# Side-chain swaps in a nanobody against nicotinamidase

Target, nicotinamidase from *Gracilibacillus boraciitolerans*: MMKKTAVLVIDMINNFNFYEGDLLLHNTKEILSNVVKLKKYAKEHQFPIIYINDHYDTWDTNYKQIAQTCSSEKNEEVIAQGIPEKEDYFIMKPQMSGFFRTPLRSLLEHLEIEHLILTGIAGNICVLFTANDAHMRGYTIHVPPENCIASNTDRHNKEALKLMSEVFKADTEAI

Starting nanobody, numbered sequentially along the chain: QVQLVESGGGLVQPGRSLRLSCAASGYTYNILLMAWYRQAPGKQRELVASIYLFGTTEYADSVKGRFTISRDNGKNTVYLQMNSLKPEDTAVYYCNVQGDDYWGQGTQVTVSS

Predicted structure:
């Protein structure tokens, strides 16, 4: 019996304008096909998809201004994967964790979610800290190992996956 | 006021081509995402193609290789070049901006002998 499951798409609307941002951009492009496959899998199983993104000082309640602020020729393919479809949910976050000072917990309770599949960036930062908060709140976690998460370096990504598996008991097997 | 005006539809024979246009007005900024949808009688509206501000495109499987979406950012206008038209392409075609629930009258495309 499959648990009630949601997919979290974390910080795919990103301008990559920071130290080592080009490294993260490259690695994120490498996972795009897997993110697409995961979202398709979610739709086939009627799992809610919840996009969670830093606000980039827009303080807007929706994704449109954030995407406009962040978009450039170099990153548009990535940003496209952070745009919610009509039936999807979008949440702004003020800090690294998708739970911190957001309505995410309330939304998940409303949807009766028990299990979270995480995808997005950065694996060792926002994905990791969101996974930690989910674990502490009793959610079980799946982070598919087919590079559905990206970090600045492969080493940082592997370290994050190891922590999530060993400490948060996340499932890291392929879907 | 925001307005979307579709044009370029018509009656054509199978295998022929049409080019649709949609002018978006009333926007004070560059529109990030523009798209074409279509709706055949008795069916739900479906995405045909979309294009982002810097040229990233997506296509429905049923039109890949036959249809090309493009845009003119200076005019906030999106185009759909439809080649090798088939009877199943018959529908009212609508343009859409950034996933909004606003829909104009659309433009009819009929592919028939």
């Amino acid at each position: 019996m499959m648990k009630k499951t949601a997919v979290l798409v974390i910080d795919m609307i990103n301008n990559f304008n920071f130290y080592e941002g080009d490294l993260l951009l490259h690695n994120t492009k490498e996972i795009l096909s897997n993110v697409v496959k995961l979202k398709k899998y979610a739709k086939e199983h009627q799992f809610p998809i919840i996009y969670i993104n830093d606000h980039y000082d827009t303080w807007d309640t929706n994704y449109k201004q954030i995407a406009q602020t962040c978009s450039s020729e170099k990153n548009e393919e990535v940003i496209a994967q952070g745009i919610p479809e009509k039936e999807d949910y979008f949440i702004m976050k003020p800090q690294m964790s998708g739970f911190f000072r957001t309505p995410l917990r309330s939304l998940l309770e409303h949807l009766e979610i028990e299990h979270l599949i995480l995808t997005g960036i950065a694996g060792n930062i926002c994905v990791l800290f969101t996974a930690n908060d989910a674990h502490m709140r009793g959610y079980t976690i799946h982070v598919p190992p087919e590079n559905c998460i990206a970090s600045n370096t492969d080493r940082h990504n592997k370290e994050a996956l190891k922590l999530m598996s060993e400490v948060f008991k996340a499932d890291t097997e392929a879907i | 006021q925001v307005q979307l005006v579709e044009s370029g539809g018509g009656l054509v024979q199978p295998g022929r081509s049409l080019r649709l246009s949609c002018a978006a007005s009333g926007y004070t900024y560059n529109i990030l995402l523009m798209a074409w949808y279509r709706q055949a009688p008795g069916k739900q509206r479906e995405l045909v193609a979309s294009i982002y501000l810097f040229g990233t495109t997506e296509y429905a499987d049923s039109v890949k290789g036959r249809f090309t979406i493009s845009r003119d950012n200076g005019k906030n206008t999106v185009y759909l070049q439809m080649n090798s038209l088939k009877p199943e392409d018959t529908a009212v075609y609508y343009c859409n901006v950034q996933g909004d629930d606003y829909w104009g009258q659309g433009t009819q495309v009929t592919v028939s002998s």

All structures and binding outcomes here were predicted computationally, and none was measured in an experiment.

## CDR2 and CDR1 contacts

The first variant, Tyr52→Gln in the nanobody's CDR2, ranked far worse than the baseline, the best design so far and at this point the starting one. Tyr52 had rested against target Glu76, Ala80 and Ile83, whereas the glutamine variant could not be placed with confidence. A flexible amide probably could not cover this partly nonpolar surface as a broad ring did.

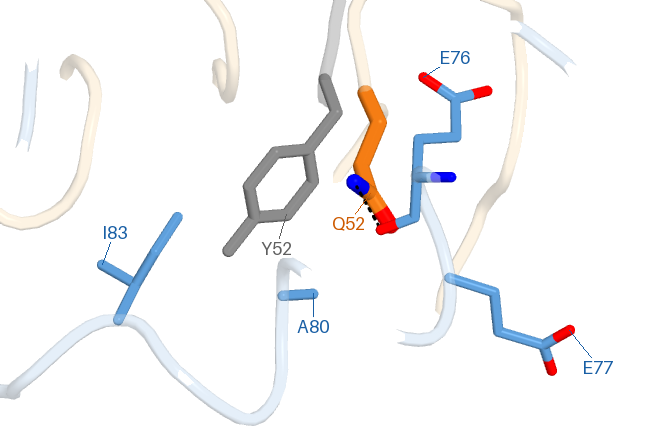
Tyr52→Gln near target Glu76, Ala80 and Ile83, with the old side chain in gray, the new one in orange and target residues in blue. These views use one predicted model apiece and draw its polar contacts as dashes; some don't hold up in repeat predictions, and the text doesn't count them.

Leu32→Ile, in CDR1, came out behind in the prediction. Leucine had packed against Ala67 on a target helix, and with isoleucine the binding mode became uncertain. The two are equal in size and similarly hydrophobic, so the fit appeared to depend on shape, with isoleucine branching closer to the backbone.

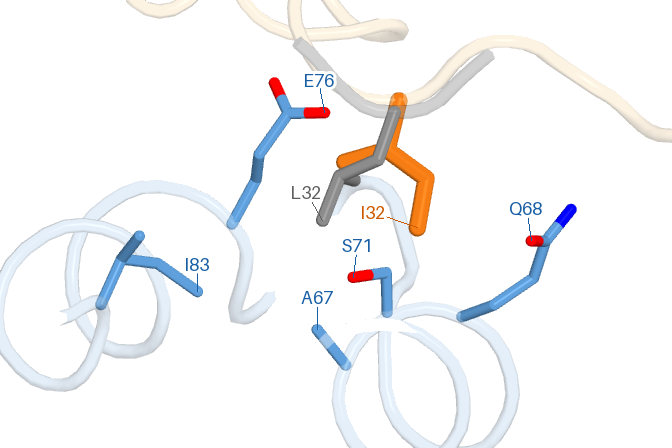
Leu32→Ile beside target Ala67, Gln68 and Ser71.

Glu58→Leu, in CDR2, left the ranking about the same. Both side chains only grazed target Ala80 and Gln81, probably too lightly for the loss of charge to matter. The baseline kept its glutamate.

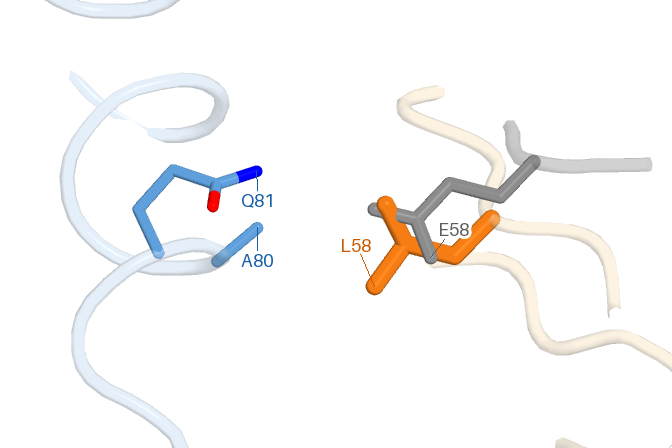
Glu58→Leu next to target Ala80 and Gln81.

Leu53→Lys, also in CDR2, was about as likely to bind as the baseline, by the model, and was not kept. Both residues made a backbone hydrogen bond to target Glu76. The lysine gained no salt bridge with that acid, suggesting that this position contributed through its main chain.

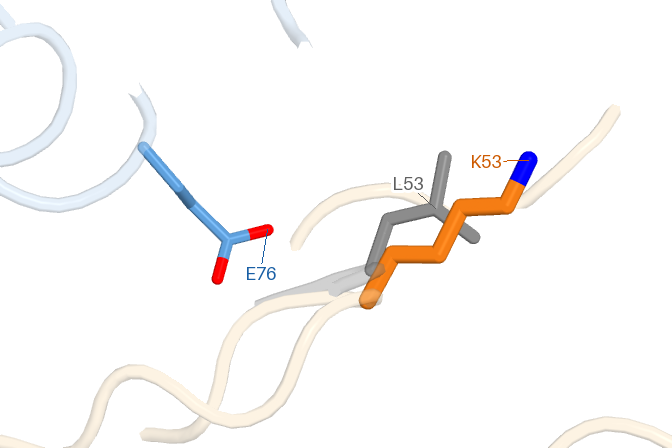
Leu53→Lys with target Glu76.

The CDR2 pair Tyr52→His/Thr56→Asn was predicted to destabilize the complex greatly. Besides shrinking the ring at 52, it replaced a threonine that had hydrogen-bonded to target Glu76 through both backbone and side chain and had lain against Glu76 and Glu77. No reliable arrangement emerged, and this variant alone could not separate the two swaps.

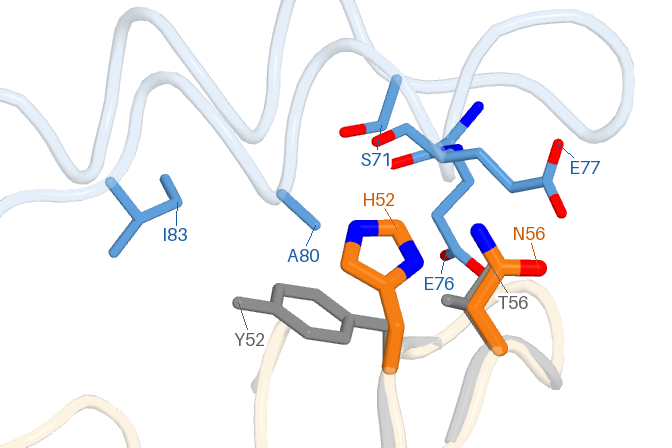
Tyr52→His/Thr56→Asn laid onto the earlier design's pose, near target Glu76, Glu77, Ala80 and Ile83.

With Glu58→Gln, no real change in affinity was expected. The neutral amide brushed target Ala80 and Gln81 just as glutamate and leucine had, again pointing to a tolerant position at the rim. The baseline was unchanged.

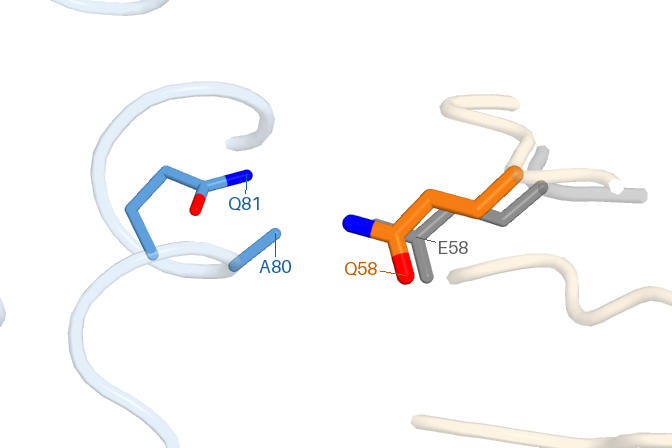
Glu58→Gln next to target Ala80 and Gln81.

Leu32→Ile/Phe54→Arg, spanning CDR1 and CDR2, ranked far worse. Phe54 had lain across target Ser72, Glu73 and Glu76, with a backbone hydrogen bond to Glu76. Arginine might seem suited to two glutamates, but the model found no convincing placement. The drop exceeded that of Leu32→Ile alone, suggesting an added cost from the swap at 54.

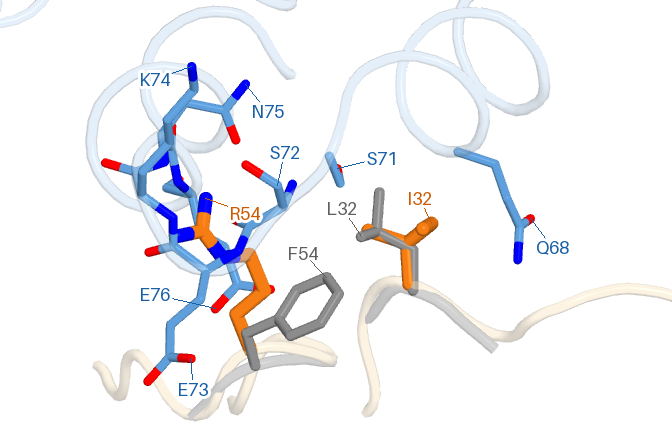
Leu32→Ile/Phe54→Arg laid onto the earlier design's pose, near target Gln68, Ser71, Ser72, Glu73 and Glu76.

## The target surface around Gln68 and Glu76

Tyr29→Leu, in CDR1, came out level in the prediction and was not adopted. Tyrosine had made only a glancing contact with target Gln68, and leucine made no consistent contact at all. The ring had apparently contributed little.

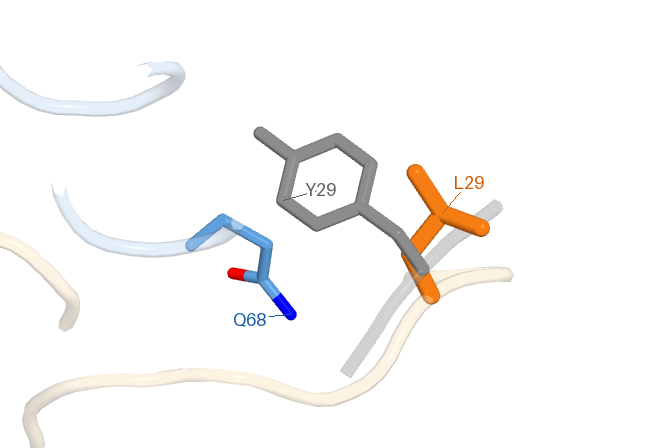
Tyr29→Leu near target Gln68.

Phe54→Ile was expected to reduce affinity sharply. The ring's contacts with target Ser72, Glu73 and Glu76 gave way to an uncertain pose. Hydrophobicity alone seemed insufficient, and a flat ring probably fitted this stretch of loop and helix better than a branched chain.

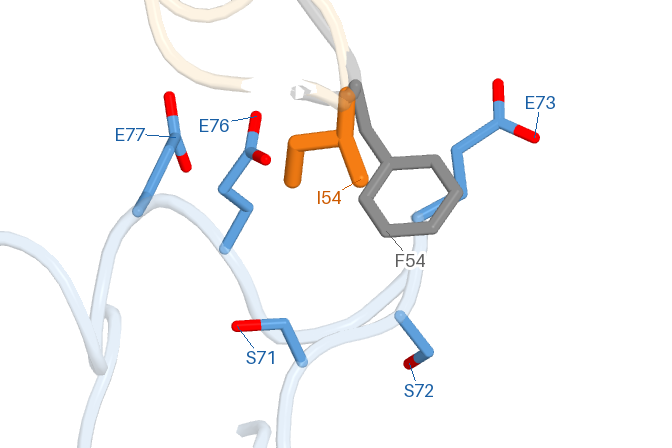
Phe54→Ile laid onto the earlier design's pose, near target Ser72, Glu73 and Glu76.

Tyr52→Asn made the nanobody much less likely to bind, by the model. As with glutamine, no dependable complex was predicted. This still shorter polar side chain presumably could not span target Glu76, Ala80 and Ile83.

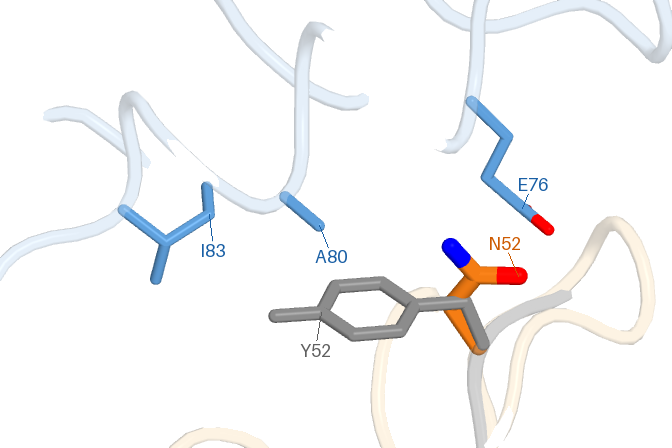
Tyr52→Asn laid onto the earlier design's pose, near target Glu76, Ala80 and Ile83.

Leu32→Thr fell far behind in the prediction. Leucine's packing on target Ala67 was replaced by no well-defined interface. Threonine branches early, like isoleucine, but is also smaller and more polar, which may explain its larger penalty.

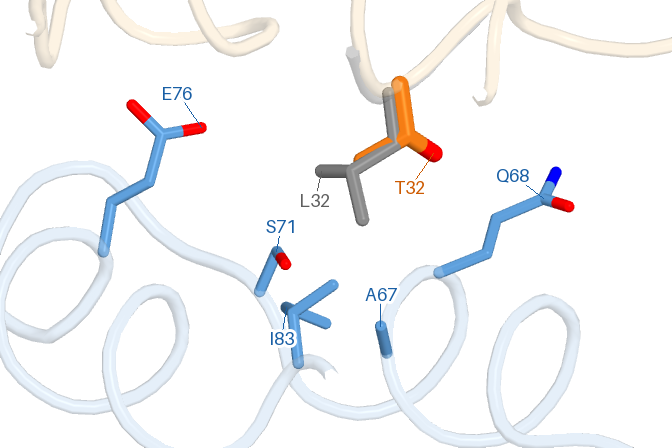
Leu32→Thr beside target Ala67, Gln68 and Ser71.

A large destabilization was also predicted for Leu32→Asn, which left the nanobody without a settled pose. Asparagine branches at the same point as leucine, but would present a polar amide to the methyl group of target Ala67. The three swaps at 32 together suggested a need for both leucine's shape and its nonpolar character.

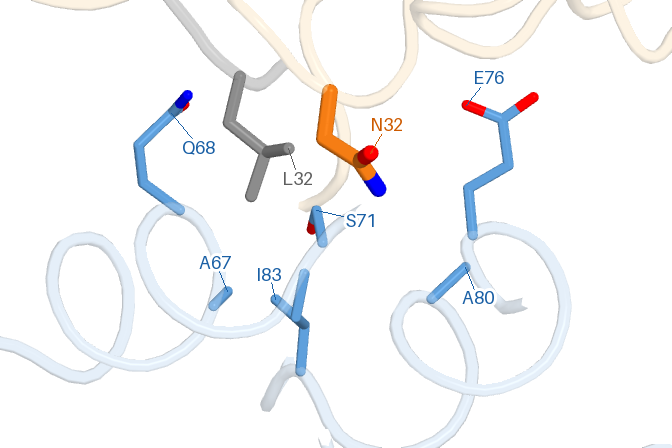
Leu32→Asn beside target Ala67, Gln68 and Ser71.

Tyr52→His on its own ranked far worse. The model again could not position the nanobody reliably, so the earlier pair's drop did not require Thr56→Asn. Histidine is aromatic, but its small polar ring was probably a poor cover for target Ala80 and Ile83.

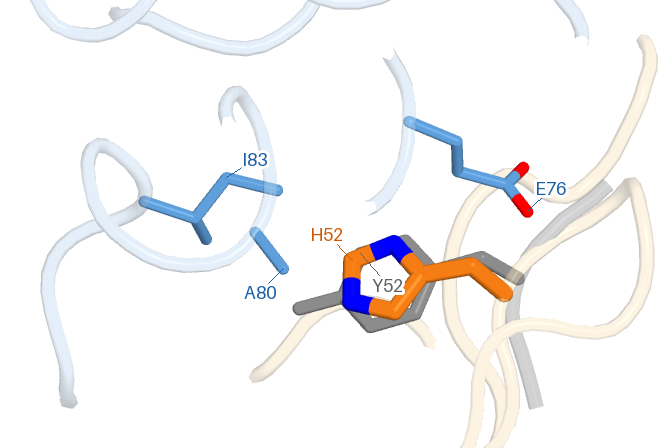
Tyr52→His near target Glu76, Ala80 and Ile83.

## CDR3 and the aromatic contacts

Phe54→Tyr/Gly99→Phe, in CDR2 and CDR3, came out ahead in the prediction and became the baseline. Tyr54 retained phenylalanine's packing on target Ser72, Glu73 and Glu76 and its backbone hydrogen bond. Gly99 had made no lasting contact, but Phe99 packed against target Tyr63, Lys64 and Ile83. It also made a backbone hydrogen bond to Lys64, while the nanobody's Gln98 lost its own. The added nonpolar contact was a plausible source of the gain, though neither swap was tested alone.

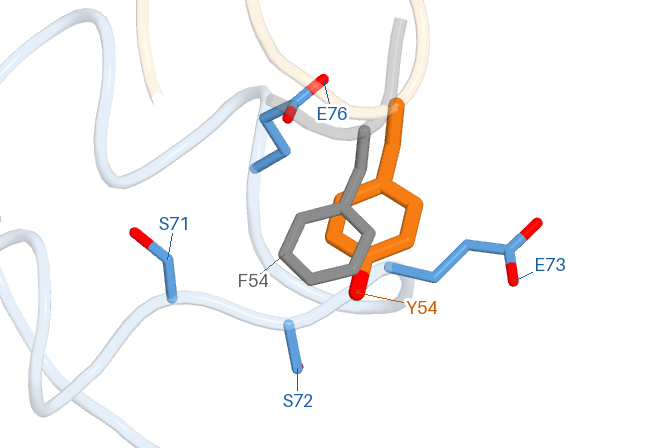
The Phe54→Tyr swap beside target Ser71, Ser72, Glu73 and Glu76.

Phe99→Tyr was expected to reduce affinity relative to this new baseline, and phenylalanine stayed. Tyrosine still touched target Ile83 but lost the packing on Tyr63 and Lys64 and the backbone hydrogen bond. The added hydroxyl may have been hard to accommodate, shifting the ring away.

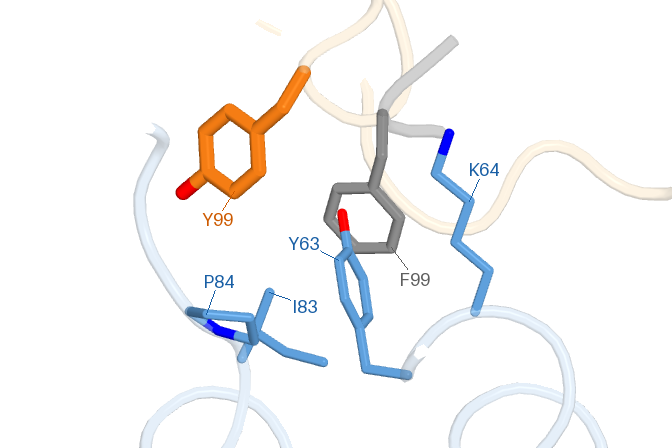
Phe99→Tyr among target Tyr63, Lys64, Ile83 and Pro84.

Tyr52→Trp was predicted to stabilize the complex and was carried forward. In the baseline, Tyr52 packed only on target Glu76 and Ala80, while tryptophan reached Ile79 and Ile83 as well. The larger ring system probably buried more of the helix's hydrophobic face, consistent with the losses from smaller, polar residues.

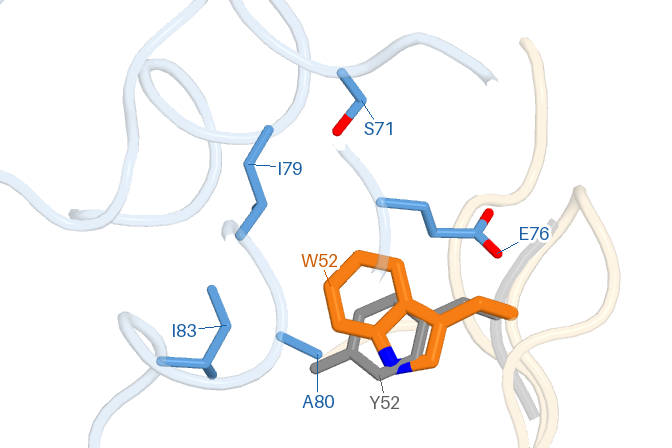
Tyr52→Trp against target Glu76, Ile79, Ala80 and Ile83.

## The CDR1 edge and the CDR2 turn

Tyr29→Lys ranked better and joined the baseline. Where tyrosine had only skimmed target Gln68, lysine packed against it, although the nanobody's Thr56 lost contact with target Glu77. A long, flexible chain may have reached Gln68 more easily than tyrosine or leucine. No salt bridge appeared at 29, so the contacts did not establish a role for the charge.

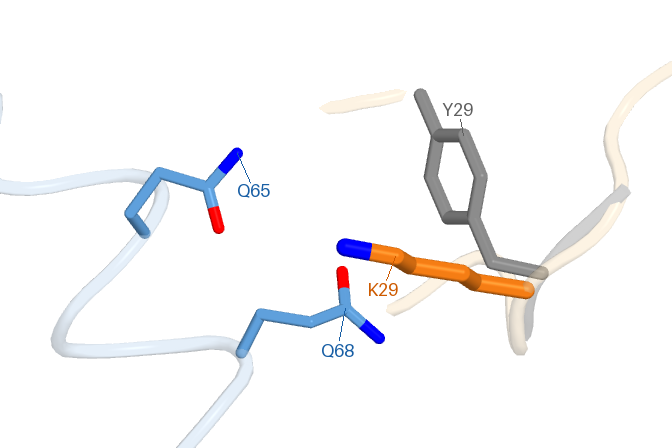
Tyr29→Lys near target Gln65 and Gln68.

The CDR2 pair Tyr54→Gln/Gly55→Ile was far less likely to bind, by the model, and was dropped. Tyr54 had covered target Ser72, Glu73 and Glu76, and both residues had made backbone hydrogen bonds to Glu76. The variant had no trustworthy pose. Losing the ring, restricting the glycine's backbone with a bulky side chain, or both could have been responsible.

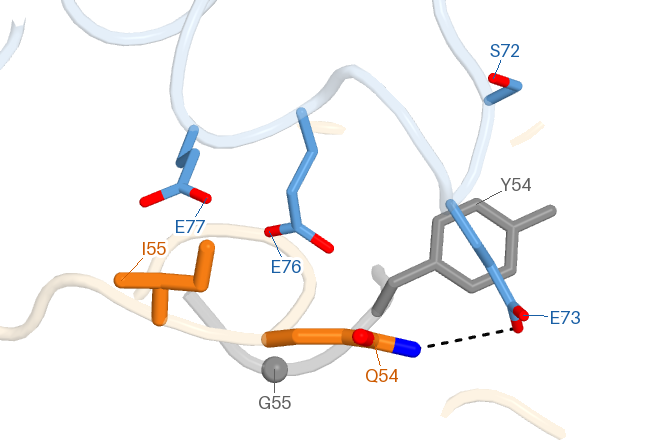
Tyr54→Gln/Gly55→Ile near target Ser72, Glu73, Glu76 and Glu77.

## The whole interface

The best design carried Tyr29→Lys/Tyr52→Trp/Phe54→Tyr/Gly99→Phe. It ranked far better than the start, and its interface was predicted with confidence.

Its sequence was: QVQLVESGGGLVQPGRSLRLSCAASGYTKNILLMAWYRQAPGKQRELVASIWLYGTTEYADSVKGRFTISRDNGKNTVYLQMNSLKPEDTAVYYCNVQFDDYWGQGTQVTVSS

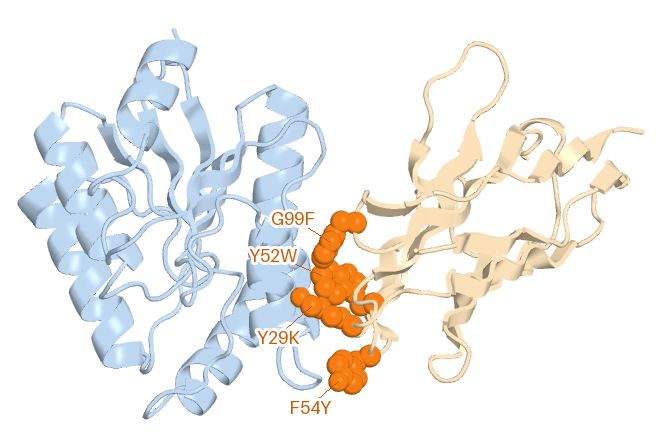
The whole final complex, with the target in pale blue, the nanobody in pale orange and the side chains that differ from the start as orange spheres.

Against this target, the predictions favored large rings at three nanobody positions: tryptophan at 52 over target Ile79, Ala80 and Ile83; tyrosine or phenylalanine at 54 over Ser72, Glu73 and Glu76; and phenylalanine at 99 against Tyr63, Lys64 and Ile83. In CDR1 they favored leucine at 32, which finally packed on target Ala67, Gln68 and Ser71, and lysine at 29 against Gln68.

Polar contacts centered on three target residues. Glu76 took hydrogen bonds from the backbone of nanobody residues 53 to 56 and from the Thr56 side chain. Gln68 bonded to the nanobody's Asn30 backbone and to Gln98, and Lys64 formed salt bridges with its Asp100 and Asp101. Asn30, Gln98 and the two aspartates were never swapped, so their importance was inferred from contacts alone.

Positions 53 and 58 tolerated the swaps tried but offered no predicted gain. The predictions favored avoiding smaller polar residues at 52, non-aromatic residues at 54, early branching or polarity at 32, and an added hydroxyl at 99.